Target, indole-3-glycerol-phosphate synthase from Helicobacter: MMKQNAAQSHITKEQIQNAKVMIHARKSVIDFDTLGRTLAYSPYLSRFEVEAFTRKGDDKPKIAKRFSIQAHFDEVLFLQEASDYAQSKDNDAFLLDLRAQYEKIQSSENGLDTALESISLLRRHSTLPIIHADIFLEPYQILESALFGADNVLIPCAIHSKDSLSDLLHFARKLGFEPCIEVSDKAELKKAIFSGASMLYIPQNALDELLSLVPNTQMIMSDHSSDYGVDIVIIN

Starting minibinder, 77 residues: MSDDNITKKEIKKLLKIAKEVIKDIDKGESIVEAYAVLRSIKKALNKKSKKSKSKEFKKLKKLYEELAEKLKKKAEE

Folding the sequences together gives this model.
């Protein structure tokens, strides 16, 4: 568990290249404009409300649980674990982390395997908001997130320029998301703030360094053992 | 999560964005962003629970219908 959190803060060039290959393959089947028109028929509206997750006074932080999903995930086991988690009234959201699918590209009779179906599977079986974490490179993926039924997105700052990140933020907001931006050092924090971020994910290993530098207007999400001054605590 | 009242500031923000995408539809090919904004307005309209009487809320509902009709016509071309 702790080793997985440390590994998640580092996105490799290989993972980025694998994400590009997988995105290209999906776009060659359905392009951006064609996919976007299907928003007209989507039943999924975001259930994530920033105000509801913003910590007020002495309230305890909200709780999100990370579920890390690979392309070949076990649907039965996943739903059992998600159901057990959602039964407690103390639990407030899912952090559905699909970045493991990029460790190795896999294929089946239907083309390149993807973990995206886990979003819709979870959406159909729970009323808790789903925060979709991914290697978000372009608006196409944000659009997919909305169509598959996610309630918000978590975007890694490290892989973007200020302009690229700003473009993703603007598109996600048009879809009704309030994106969370992952930052792991001071330069990334500065980039996220100047790109217009209002909600940040700060991994535990960066929290002590960065917390005092975050403007008080920002909502903060961080790992379980680092709930001081954060609005959403992620448990694993 | 139970009290999801929308603020006047949120409504005014959506009204501004909706007007912008309507202009973009007239100028070209930004229909994906227009569908995205339509979705956001629908979410906002679903938040209003009791005694939905705000003039701003009614303006937003009217703009939703206007945008939806414009997108429907565009899809028929």
């Amino acid at each position: 568990m702790m080793k997985q959190n440390a590994a998640q803060s580092h996105i490799t060039k290989e993972q980025i290249q694998n994400a590009k290959v997988m995105i290209h393959a999906r776009k060659s089947v359905i392009d951006f404009d064609t996919l976007g028109r299907t928003l007209a028929y989507s039943p999924y509206l975001s259930r994530f409300e920033v105000e509801a997750f913003t910590r007020k006074g002495d309230d305890k932080p909200k709780i999100a649980k990370r579920f890390s999903i690979q392309a070949h995930f076990d649907e039965v086991l996943f739903l059992q674990e998600a159901s057990d988690y959602a039964q407690s009234k103390d639990n407030d959201a899912f952090l559905l982390d699909l970045r493991a699918q990029y460790e190795k590209i896999q294929s089946s009779e239907n083309g390149l395997d993807t973990a995206l179906e886990s979003i819709s599977l979870l959406r159909r079986h729970s009323t808790l908001p789903i925060i979709h974490a991914d290697i978000f490179l372009e608006p196409y993926q944000i659009l997919e997130s909305a169509l598959f039924g996610a309630d918000n997105v978590l975007i890694p700052c490290a892989i973007h320029s200020k302009d690229s990140l700003s473009d993703l933020l603007h598109f996600a907001r048009k879809l009704g998301f309030e994106p969370c931006i992952e930052v792991s050092d001071k330069a990334e924090l500065k980039k996220a703030i100047f790109s217009g971020a209002s909600m940040l994910y700060i991994p535990q290993n960066a929290l002590d360094e960065l917390l005092s530098l975050v403007p008080n207007t920002q909502m903060i999400m961080s790992d379980h053992s680092s709930d001081y001054g954060v609005d959403i605590v992620i448990i694993n | 999560m139970s009290d999801d009242n929308i603020t006047k500031k949120e409504i005014k923000k959506l009204l501004k964005i909706a007007k912008e995408v309507i202009k973009d539809i007239d100028k070209g090919e930004s229909i994906v962003e227009a569908y995205a904004v339509l979705r956001s307005i629908k979410k906002a309209l679903n938040k209003k629970s009791k005694k939905s009487k705000s003039k701003e809320f009614k303006k937003l509902k009217k703009l939703y219908e206007e945008l939806a009709e414009k997108l429907k016509k565009k899809a028929e071309e």

The target site combined a hydrophobic patch (Phe32, Leu39, Leu45, Ala146, Phe171, Leu175) with basic Arg37, Arg173 and Lys174 and acidic Glu49 and Glu51. The binder lay against it mainly through its second helix. All structures and binding effects here came from computation rather than experiment.

The first step changed binder alanine 75 to glutamate, in helix 3, where the alanine only grazed target Arg37. This was predicted to improve binding, and the variant became the current lead. Glu75 packed against Arg37 and formed a salt bridge, probably helping by supplying both reach and a complementary charge.

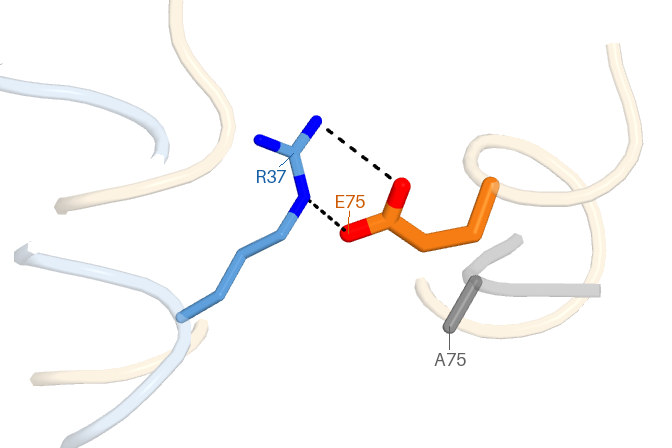
Alanine 75 to glutamate beside target Arg37, with the old side chain gray, the new one orange and target residues blue. These views use one predicted model apiece and draw its polar contacts as dashes; only those that persist from model to model count as bonds in the text.

Step two changed isoleucine 31 to leucine at a helix 2 position that also rested on target Arg37. Predicted binding stayed about level, so the edit was not kept. Leu31 made no stable target contact, suggesting that the isoleucine's packing contributed little.

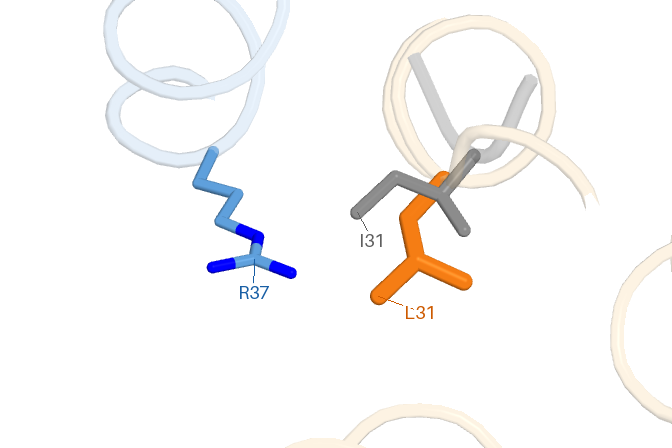
Isoleucine 31 to leucine, with target Arg37.

Step three paired glutamate 10 to lysine with arginine 39 to phenylalanine. Glu10, in helix 1, sat near the like-charged target Glu49. Arg39, in helix 2, touched target Leu39 and Leu45 and hydrogen-bonded to Ser42 and the Tyr44 backbone. The pair was predicted to improve binding and was carried forward. Lys10 gained a salt bridge to target Glu49 and a hydrogen bond to Ser46, while Phe39 settled against target Leu39, Ser42, Ala146 and Leu175. Turning repulsion into attraction and covering a greasy patch were both plausible causes, but their shares could not be separated.

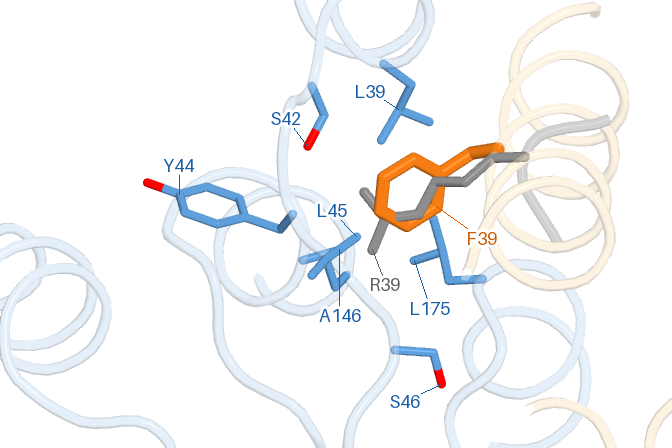
Arginine 39 to phenylalanine among target Leu39, Ser42, Tyr44, Leu45, Ser46, Ala146 and Leu175.

Next came threonine 7 to tyrosine and phenylalanine 39 to valine. Thr7 had no lasting target contact, whereas Phe39 occupied the patch just described. Modelled binding hardly moved, and the current lead stood. Tyr7 also stayed clear of the target, and Val39 reached only target Leu39, so the ring's wider coverage seemed dispensable in this combination.

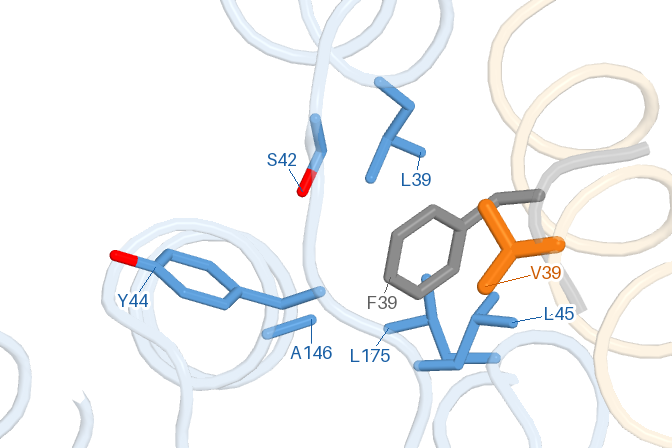
Phenylalanine 39 to valine, with target Leu39, Ser42, Tyr44, Leu45, Ala146 and Leu175.

Step five tried isoleucine 31 to leucine on the updated lead, where Ile31 still leaned on target Arg37. Again the prediction was essentially unchanged, and the edit was dropped. That contact disappeared as before, apparently at little cost.

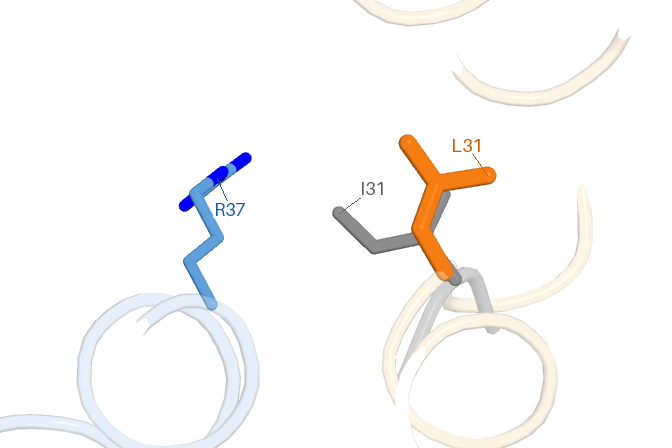
Isoleucine 31 to leucine next to target Arg37.

Step six changed glutamate 75 to tyrosine, replacing the salt-bridge partner of target Arg37. The swap was predicted to impair binding and was discarded. Tyr75 still packed on the arginine, which suggested that neutral bulk could not substitute for negative charge.

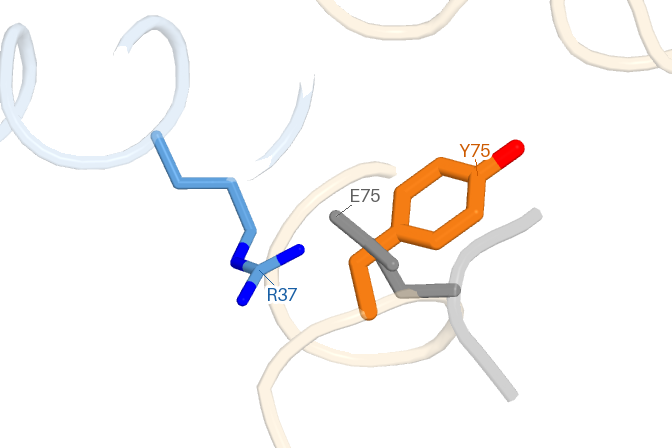
Glutamate 75 to tyrosine beside target Arg37.

Step seven combined isoleucine 17 to leucine with tyrosine 35 to tryptophan. Ile17, in helix 1, touched target Arg173 and Lys174, and Tyr35, in helix 2, lay over Gly36 and Arg37. With no appreciable change in predicted binding, neither was retained. Leu17 kept only the Lys174 contact, while Trp35 extended onto target Leu39 and Ala40. The gain and loss may have cancelled, or both may have been minor.

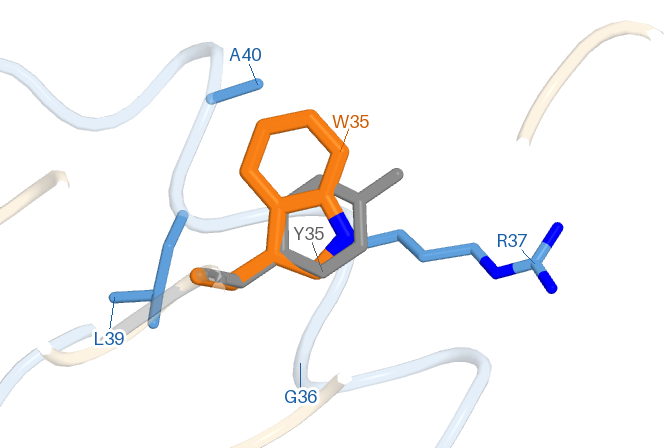
Tyrosine 35 to tryptophan over target Gly36, Arg37, Leu39 and Ala40.

In step eight, the edits were phenylalanine 39 to leucine and lysine 42 to leucine. Phe39 covered the hydrophobic patch, and Lys42 just brushed target Ala40. Together they were predicted to impair binding, so the current lead remained. Both leucines touched target Leu45, and the one at 39 kept target Leu39 but lost Ser42, Ala146 and Leu175. Since valine had shed those same contacts without a clear penalty, their loss alone was a poor explanation, and the edit at 42 may have contributed.

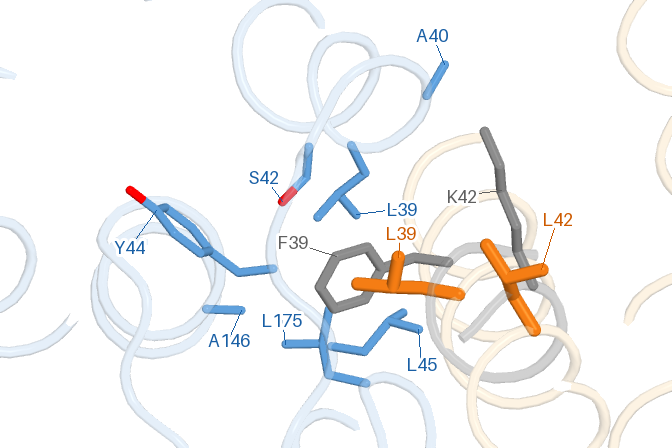
Phenylalanine 39 to leucine and lysine 42 to leucine, with target Leu39, Ala40, Ser42, Tyr44, Leu45, Ala146 and Leu175.

Step nine brought lysine 13 to methionine and glutamate 75 to lysine. The old residues formed salt bridges with target Glu51 and Arg37, respectively. The model expected this pair to impair binding, and it was set aside. Met13 had no consistent partner, and Lys75 hydrogen-bonded to target Tyr41 instead. Either missing bridge could have been responsible.

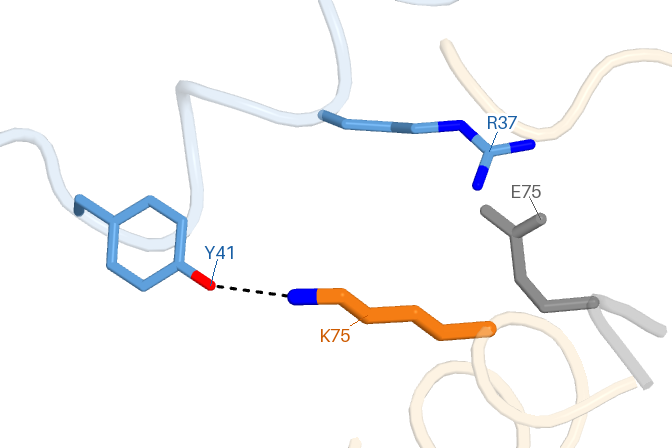
Glutamate 75 to lysine, with target Arg37 and Tyr41.

Step ten made glutamate 75 to lysine alone, at the same bridge to target Arg37. This too was predicted to impair binding and was not kept. Lys75 merely skimmed target Tyr41. The reversal was thus sufficient for a penalty, consistent with Arg37 favoring an acidic neighbor.

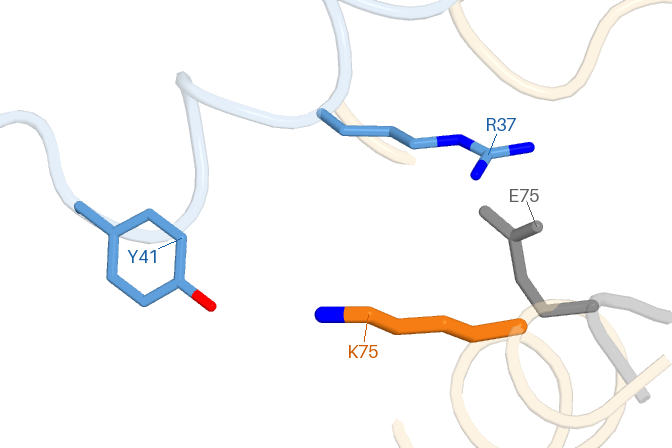
Glutamate 75 to lysine as a single edit, near target Arg37 and Tyr41.

Step eleven joined isoleucine 17 to tryptophan with serine 40 to tyrosine. Ile17 rested on target Arg173 and Lys174. Ser40, in helix 2, hydrogen-bonded to the target Lys174 backbone and touched Leu175. The combination was predicted to impair binding severely and was abandoned. No reliable bound arrangement emerged, so new contacts could not be read. Losing the serine's hydrogen bond or crowding the interface with either large ring might have been the cause.

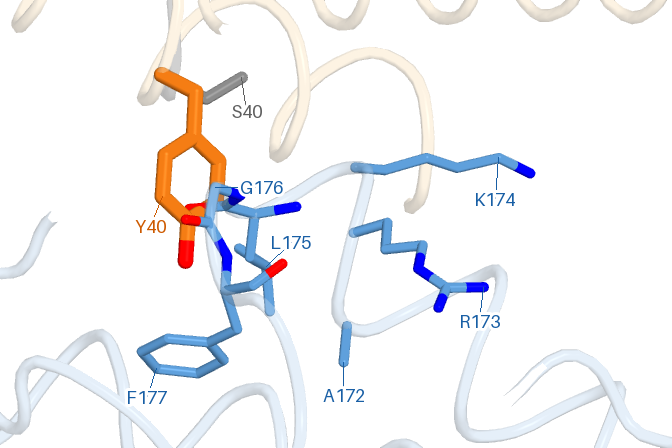
Serine 40 to tyrosine, laid onto the earlier design's pose, with target Ala172, Arg173, Lys174, Leu175, Gly176 and Phe177.

Step twelve changed glutamate 33 to threonine and lysine 47 to glutamine, both in helix 2. Glu33 packed against target Phe171 and Lys174, while Lys47 had no regular partner. These edits were predicted to impair binding sharply and went no further. Thr33 still touched Lys174 but no longer Phe171, and Gln47 hydrogen-bonded to target Glu49. Shortening and neutralizing residue 33 beside a lysine was a plausible cause, though removing a positive charge near Glu49 could also have mattered.

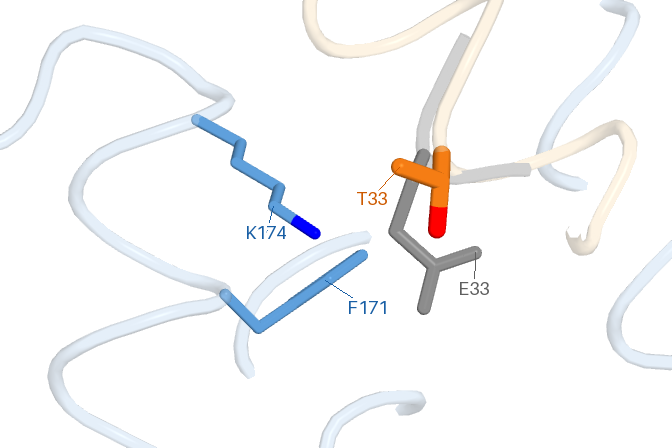
Glutamate 33 to threonine, with target Phe171 and Lys174.

Step thirteen coupled isoleucine 31 to leucine with lysine 48 to tyrosine. Ile31 lay against target Arg37, and Lys48, in helix 2, made no persistent contact. This variant was predicted to improve binding and took over as the current lead. Leu31 again lost Arg37, and Tyr48 only grazed target Glu49. Because the leucine alone had been neutral on the same lead, the result pointed to Tyr48, alone or in combination, although its contacts did not explain the gain.

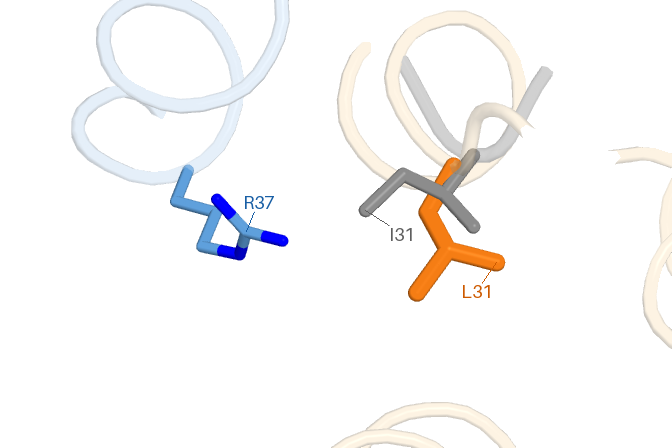
Isoleucine 31 to leucine, shown with target Arg37.

In step fourteen came isoleucine 6 to valine and valine 37 to serine. Ile6, in helix 1, packed on target Glu51, and Val37, in helix 2, on Lys174. Binding was computed to be much the same, and neither edit was adopted. Val6 lost its contact and Ser37 barely reached Lys174. New packing of binder Ile17 on target Arg173 and Lys174 may have compensated.

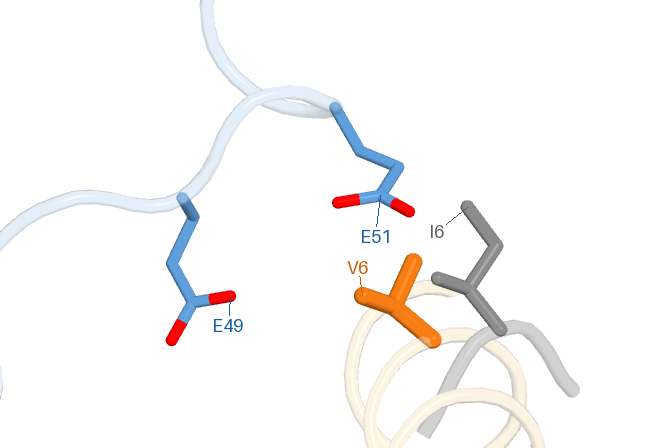
Isoleucine 6 to valine near target Glu49 and Glu51.

Step fifteen changed aspartate 3 to arginine and lysine 42 to arginine. Asp3 had no steady partner, and Lys42 lightly touched target Ser42. Predicted binding held level, leaving the current lead in place. Arg3 remained unengaged, while Arg42 hydrogen-bonded to the backbone of target Leu39, Ala40 and Ser42. Such bonds may add little when they simply replace bonds to water.

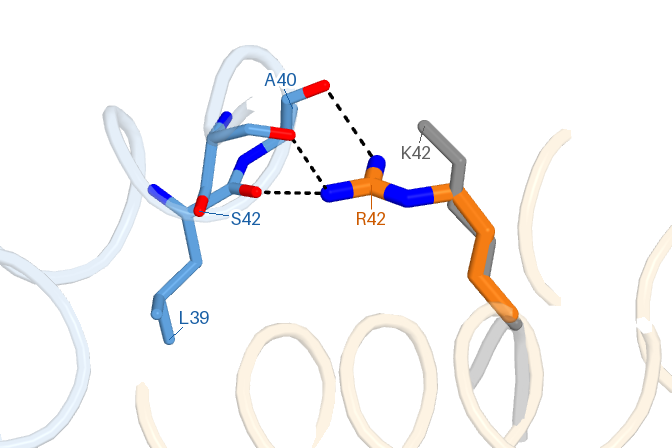
Lysine 42 to arginine, with target Leu39, Ala40 and Ser42.

Step sixteen paired serine 30 to glycine with serine 40 to alanine. Ser30, in the loop before helix 2, hydrogen-bonded to target Asp33, and Ser40 to the Lys174 backbone. The pair was predicted to impair binding drastically and was rejected. The model could not place the binder with confidence. Alanine adds no bulk, so the missing hydroxyl at 40 was a possible link with step eleven, but the glycine also removed a hydrogen bond and could have loosened the loop.

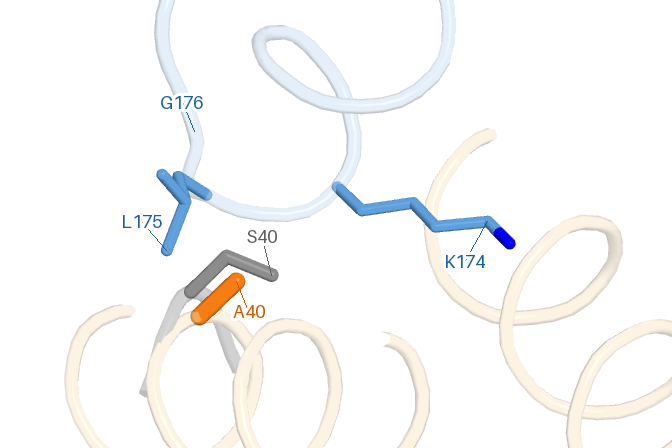
Serine 40 to alanine beside target Lys174, Leu175 and Gly176.

The best design overall came from step thirteen and carried Lys10, Leu31, Phe39, Tyr48 and Glu75. It had a confidently modelled interface and was predicted to bind far better than the start.

Final sequence: MSDDNITKKKIKKLLKIAKEVIKDIDKGESLVEAYAVLFSIKKALNKYSKKSKSKEFKKLKKLYEELAEKLKKKEEE

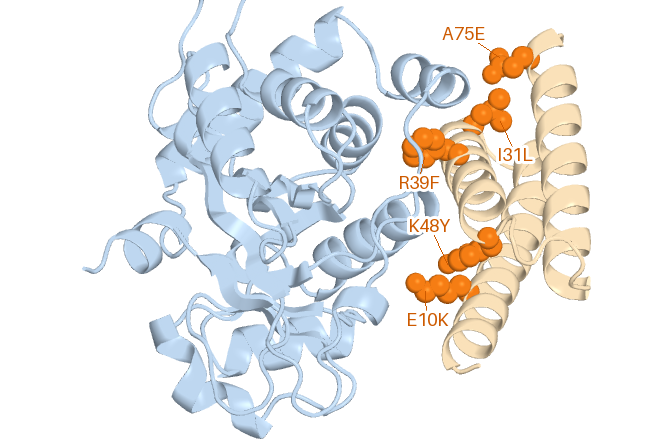
The final complex, with the target pale blue, the binder pale orange and side chains that differ from the start as orange spheres.

For this target, the predictions favored a helix laid across the hydrophobic patch, with binder Val32 against target Phe32 and Phe171, Tyr35 over Gly36 and Arg37, and little Ala36 against Lys174 and Leu175. Binder position 39 suited a nonpolar side chain, with phenylalanine retained and valine tolerated. Around that core, they favored matched charges: most clearly an acid at binder 75 for target Arg37 and, on evidence from paired edits, lysine at 10 for Glu49 and Glu51 and glutamate at 33 for Phe171 and Lys174. Tyrosine at 48 was favored for unclear reasons, while position 31 accepted isoleucine or leucine. The predictions argued against lysine or tyrosine at 75, leucines at both 39 and 42, and the joint loss of Glu33 and Lys47. They also favored keeping binder Ser40 for its hydrogen bond to the target Lys174 backbone, though it was never changed alone.